Scientist: This site on a thioesterase domain-containing protein combines a strand edge, greasy side chains and polar loops. How can one minibinder satisfy hydrogen bonds there while covering nonpolar surface?

The target sequence is: MNQSTLIADPARSMLAADRSLEGLGIQVLRASEGRATAVLTVTPEMANGHGIAHGGLVFALADTAFAMAANTFGTGIATAEASISYISPARIAEELVASAEVTFHEGRRMIVDVRVRAGERTVAIYRGTGRALRAAD

The starting binder is: PEYVDIRIKIDGVLAISFRFPAEDFAEEDIDVLKPVARMLTRKQFGTDDGVLVWYDPERGIVHAKRLN

Backbone model:
């Protein structure tokens, strides 16, 4: 499988510019046609004293998938608002998979839904709204 | 309550909302979340000049503190 065909050009440009992904250990596996998949394995440094991944980390994974999916239709998509609902805890050693899909795209406005899973278990549900930046933005 | 929200507002406008089951979020978790929320806000909105708000559906706003 060729990684370049799995990540559309606009999303590839965004991925290359976002160096924070390397610092957090988030890997983008696919980004094309309004969909994206990103993964993260929970390490002890990512967890609280109960062995549960910090909510901000799970948000970062979902937000990465959101941004990659949104940018498959073009560059310059700004986040207008993002929300996450934590459904079940993510624990040390679990591989988290964030699957994003653009579920609304009309004009400059976009809504992307993301589900974060550990195996079959839902860890979090995320919704982000974005809009295309004008050239002067 | 069933849940608590940690909401980030920039210039009074909701930008990010984290919703936790109430049993999964204690007050000390705010100190861990805040620097991560600051980083995420700066990355997504170009600023961390905002307010972190702890919302409880039964009591309303419980705490508000500067994000940066």
């Amino acid at each position: 499988m060729n990684q370049s065909t799995l990540i559309a050009d606009p999303a590839r440009s965004m991925l290359a510019a976002d160096r924070s992904l390397e610092g957090l250990g988030i890997q983008v596996l696919r980004a094309s046609e309004g969909r994206a998949t990103a993964v993260l394995t929970v390490t002890p440094e990512m967890a609280n004293g109960h062995g549960i991944a910090h909510g901000g980390l799970v948000f970062a994974l979902a937000d990465t998938a959101f941004a990659m999916a949104a940018n498959t239709f073009g560059t310059g998509i700004a986040t207008a608002e993002a929300s996450i609902s934590y459904i079940s805890p993510a624990r040390i050693a679990e591989e988290l998979v964030a699957s994003a899909e653009v579920t609304f795209h009309e004009g400059r406005r976009m809504i992307v839904d993301v589900r974060v899973r550990a195996g079959e278990r839902t860890v979090a549900i995320y919704r982000g709204t974005g809009r295309a930046l004008r050239a002067a933005d | 309550p069933e849940y608590v929200d940690i909401r980030i507002k920039i210039d009074g406008v909701l930008a990010i909302s984290f919703r936790f089951p109430a049993e999964d979020f204690a007050e000390e978790d705010i100190d861990v979340l805040k620097p991560v929320a600051r980083m995420l806000t700066r990355k997504q909105f170009g600023t961390d000049d905002g307010v972190l708000v702890w919302y409880d559906p039964e009591r309303g706003i419980v705490h508000a503190k500067r994000l940066n």

Colleague: Every structure and binding effect here is computed, and none has been tested experimentally. Initially, the binder's second strand pairs with target A82, I84 and Y86, while its helix lies across target H54, G56 and F59. Each mutant is compared with the working design, the best so far.

Scientist: What does D24M do in the binder's loop?

Colleague: It gives a predicted gain and is kept. Aspartate has no lasting contact, whereas methionine rests against target S88 and P89, plausibly suiting the nonpolar proline ring. The binder also shifts, bringing its E28 against target N48, G49 and H54.

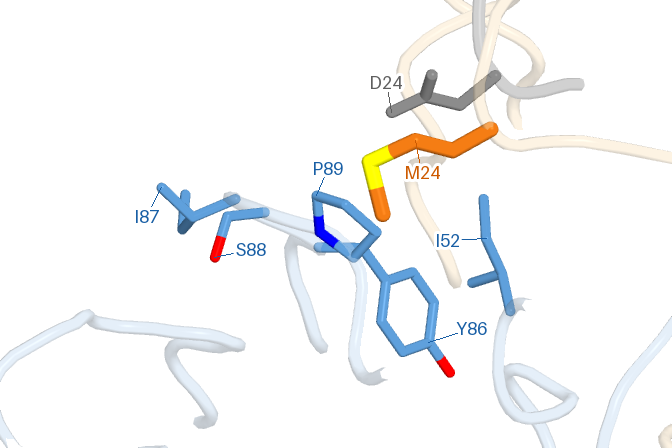
D24M near target S88 and P89, with the old side chain gray, the new one orange and target residues blue. Only one of the repeated predictions is pictured each time, with dashes for its possible hydrogen bonds; the description keeps to bonds found in a majority of the models.

Scientist: And V32L, in the helix?

Colleague: That is computed to be unfavorable, so valine stays. Valine touches target H54 and L57, but leucine retains only H54, suggesting a poorer fit despite its greater length.

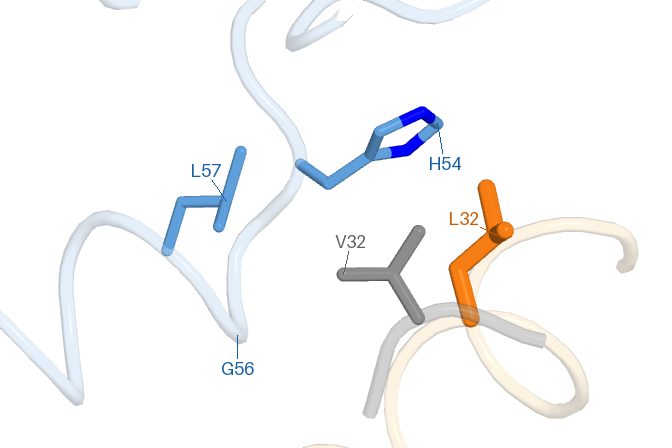
V32L beside target H54, G56 and L57.

Scientist: What about D29L, a turn earlier?

Colleague: The predicted loss is large. Aspartate hydrogen-bonds to target N48 and H54, which a leucine side chain cannot do. That may be the cause, though the mutant cannot be placed reliably.

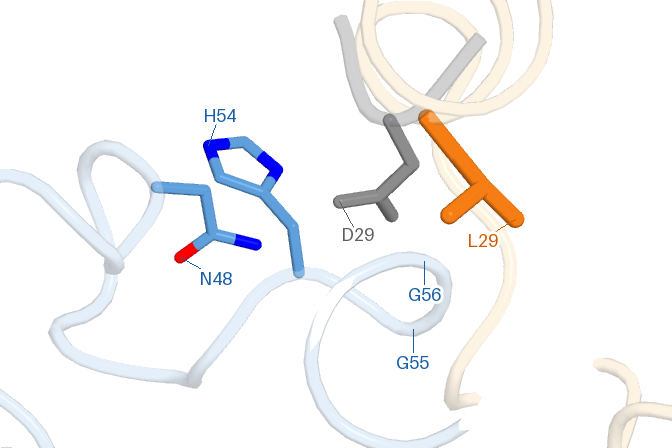
D29L near target N48, H54, G55 and G56.

Scientist: How does the neighboring E28M fare?

Colleague: It is predicted to be very damaging. Glutamate lies against target N48 and H54 and hydrogen-bonds to the G49 backbone. Methionine finds no stable partner and the binder moves, so this loop appears to prefer a polar group.

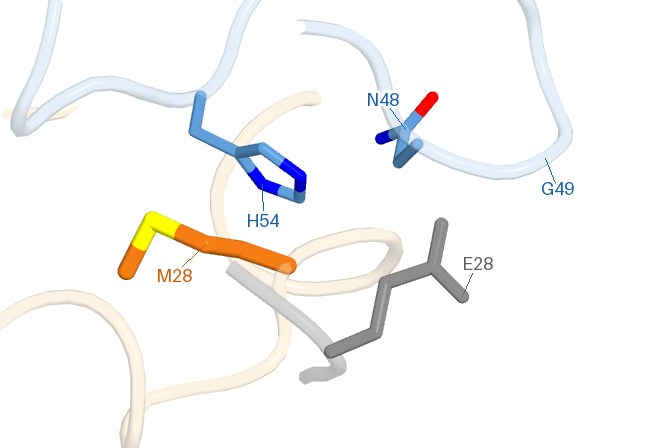
E28M beside target N48, G49 and H54.

Scientist: Suppose S17M in the strand comes with E27L in the helix.

Colleague: Together they are computed to be favorable, and both enter the working design. Methionine keeps serine's backbone bonds to target A82 and I84 and adds contact with S83. Where glutamate had no steady partner, leucine meets target H50 and bonds through its backbone to N48. The pose shifts too, and this mutant alone cannot apportion the credit.

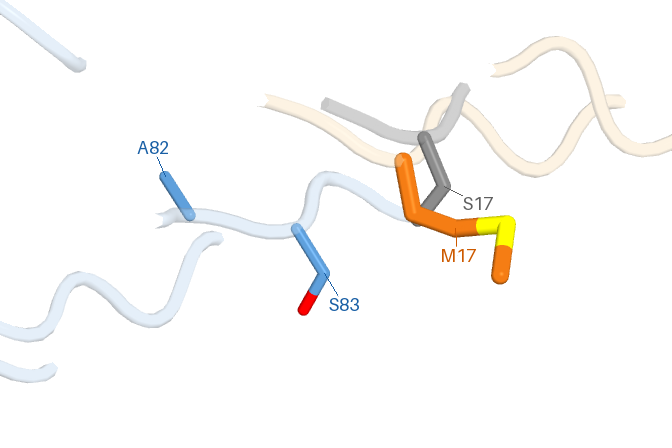
S17M beside target A82 and S83.

Scientist: What happens with I16A, on the same strand?

Colleague: A large predicted gain, which is carried forward. Isoleucine touches target F59 and A82, while alanine touches only F59. The contacts alone don't explain this, but a smaller side chain may relieve crowding where the strands pair.

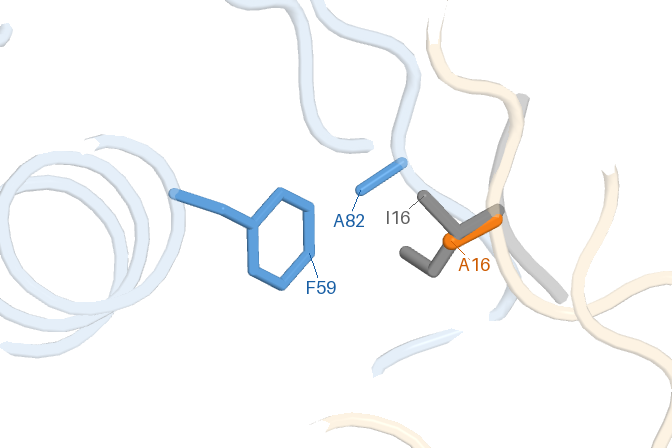
I16A next to target F59 and A82.

Scientist: And M17S, restoring the serine?

Colleague: That is computed to be strongly unfavorable, so methionine matters in this background. The backbone bonds persist, and serine even touches target S83, but binder R19, M24 and L27 lose contacts elsewhere. A larger nonpolar side chain may help seat the strand.

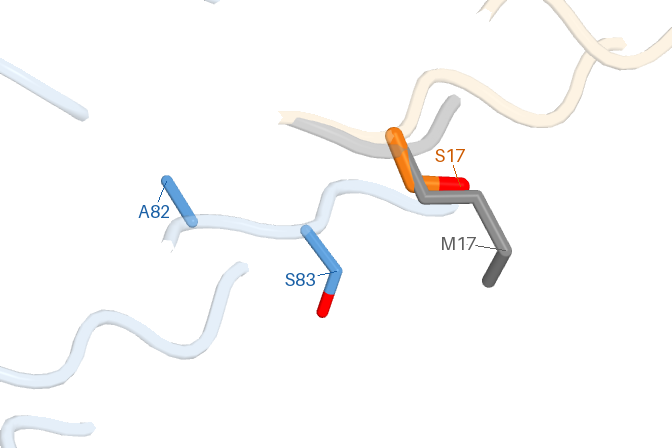
M17S beside target A82 and S83.

Scientist: What about M17L?

Colleague: It is predicted to be tolerated, with no clear change, and methionine stays. Leucine preserves the same backbone bonds and touches target S83. Since serine does too, nonpolar bulk seems a better explanation than that contact.

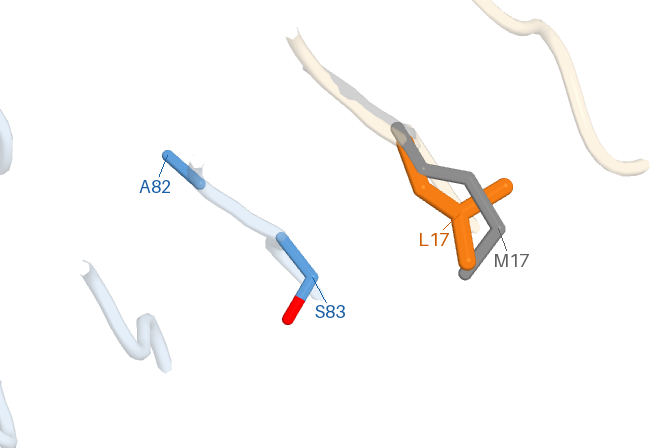
M17L beside target A82 and S83.

Scientist: Back in the helix, what does E28D do?

Colleague: This substitution is predicted to be advantageous and joins the working design. By now glutamate bonds to the backbone of target G55. Aspartate instead bonds to the G49 backbone and nestles against N48 and H54, while binder M24 gains target N48 and I52 but loses Y86. The shorter acid probably fits this loop better.

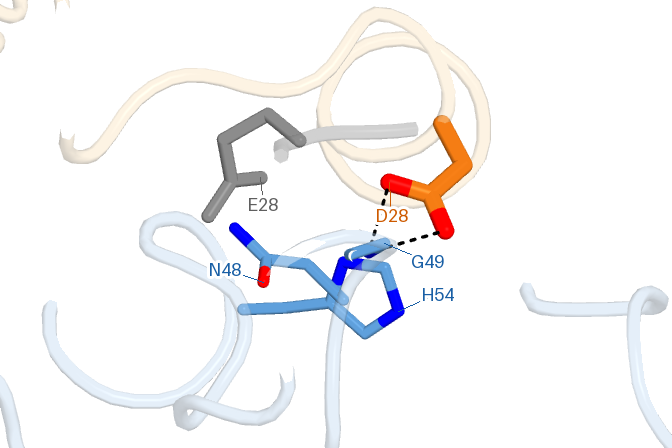
E28D near target N48, G49 and H54, with the old binder laid onto the new pose.

Scientist: How about L14F, early in the pairing strand?

Colleague: It brings a large predicted loss. Leucine only grazes target A80 and E81. Phenylalanine presses against E81, but binder A16 loses target F59, and binder M24 loses N48 and I52. Accommodating the ring may disturb the rest of the interface.

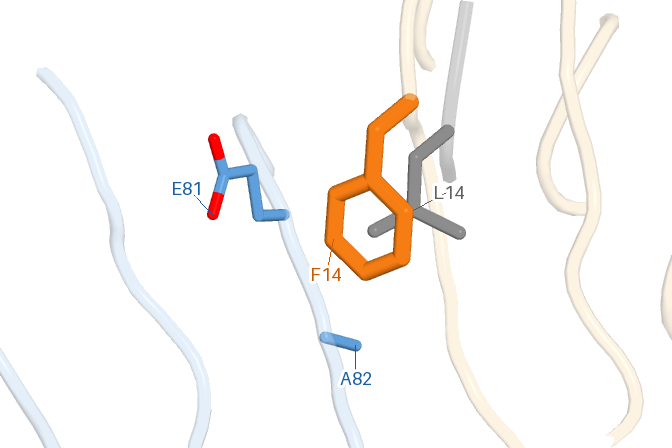
L14F beside target E81 and A82.

Scientist: And F20Y, farther along?

Colleague: The computed effect is about neutral, so phenylalanine remains. Either ring sits against target G55 and Y86, and the added hydroxyl finds no evident partner.

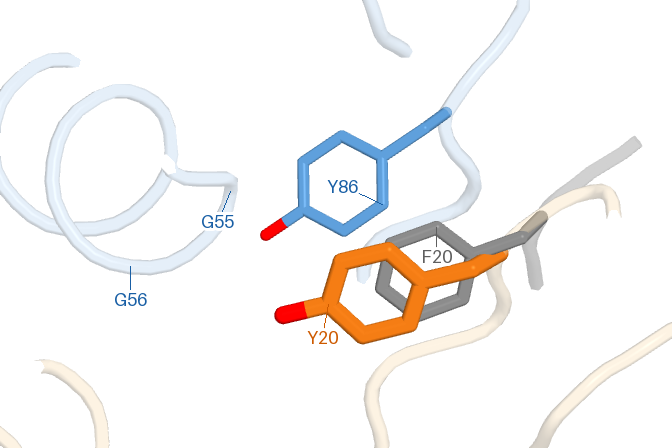
F20Y near target G55, G56 and Y86.

Scientist: What does P35K do in mid-helix?

Colleague: Neither a gain nor a loss is predicted, and proline stays. Proline brushes target M14, whereas lysine reaches target L21, apparently an even trade.

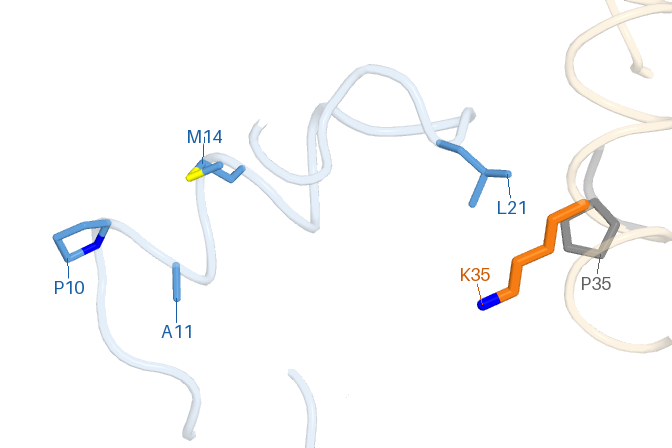
P35K near target P10, A11, M14 and L21.

Scientist: And M39W, a turn later?

Colleague: That is predicted to be severely damaging. Methionine lies against target F59, while the tryptophan mutant has no dependable pose. A rigid indole may not fit where a flexible chain does, but that is inference.

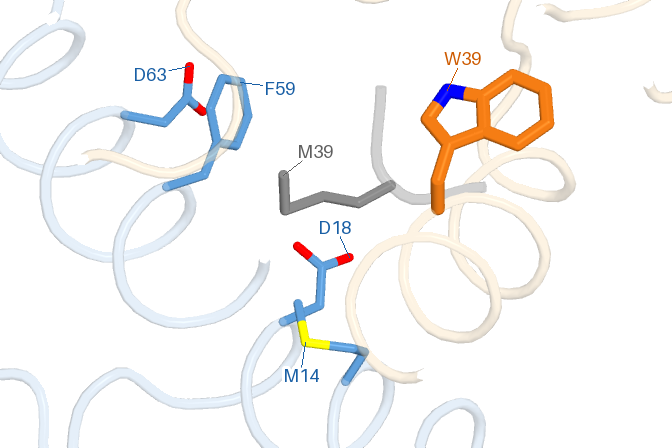
M39W laid onto the earlier design's pose, near target M14, D18, F59 and D63.

Scientist: What about F18M, in the strand?

Colleague: The computed result is highly unfavorable. Both side chains meet target F59, I84 and Y86, but the binder shifts, and its M24 and F25 lose backbone bonds to target N48 and H50. The flat ring may hold an orientation that methionine cannot.

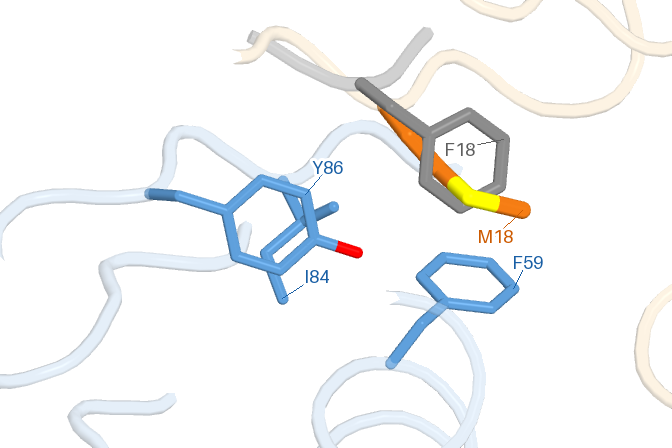
F18M among target F59, I84 and Y86.

Scientist: How does V32L fare in the present working design?

Colleague: Here it is predicted to be tolerated, without benefit, so valine is retained. Valine touches target H54, G56 and L57, and leucine gives up only G56. Keeping L57 this time may explain the milder outcome.

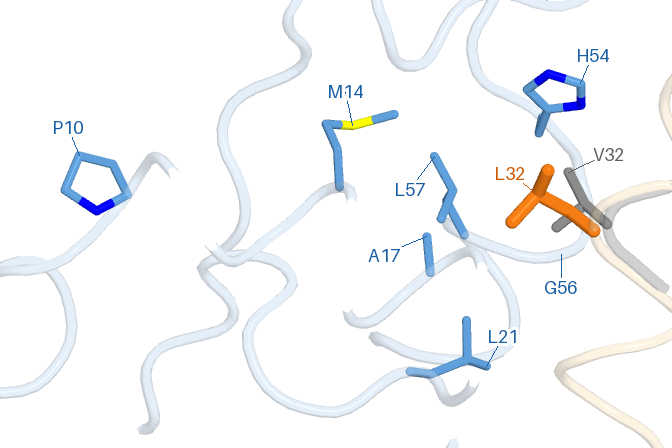
V32L with nearby target residues including H54, G56 and L57.

Scientist: And V32P?

Colleague: A large loss is predicted. Proline keeps target H54 but loses G56 and L57, and the pose changes. That again points to L57, although proline also lacks a backbone amide hydrogen and could distort the helix.

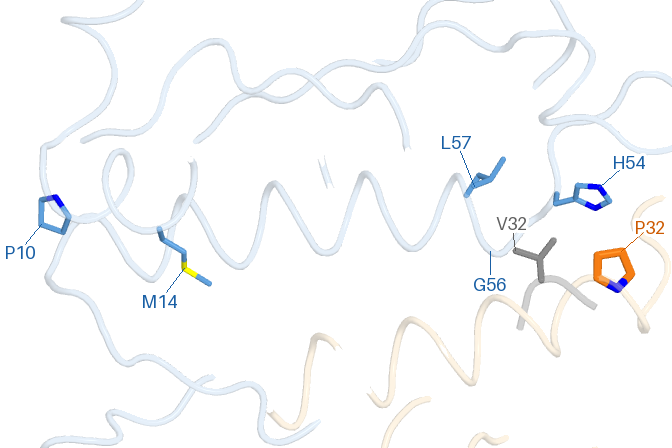
V32P near target P10, M14, H54, G56 and L57.

Scientist: Which design is best overall?

Colleague: The one carrying I16A, S17M, D24M, E27L and E28D, with a large predicted gain over the start and a confidently modeled interface.

Its sequence is: PEYVDIRIKIDGVLAAMFRFPAEMFALDDIDVLKPVARMLTRKQFGTDDGVLVWYDPERGIVHAKRLN

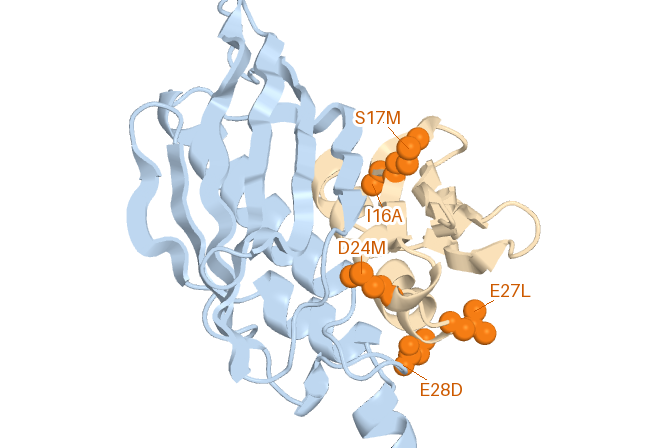
The whole final complex, with the target pale blue, the binder pale orange and side chains that differ from the start as orange spheres.

Scientist: So what does this target want from a binder?

Colleague: The predictions favor a strand whose backbone at binder positions 15, 17 and 19 pairs with target A82, I84 and Y86. Along it, they favor a small residue at 16, methionine or leucine at 17, phenylalanine at 18, and phenylalanine or tyrosine at 20. Methionine at 24 covers target S88 and P89, while aspartates at 28 and 29 suit the polar loop around target N48 and H54.

In the binder's helix, V32 reaches target L57, and V36, M39 and L40 gather around target F59. Binder R42 and K43 form modeled salt bridges with target D18 and D63 respectively, though no mutant tests them. The predictions argue against bulky rings at 14 and 39, serine at 17, methionine at 18, nonpolar replacements at 28 and 29, and proline at 32.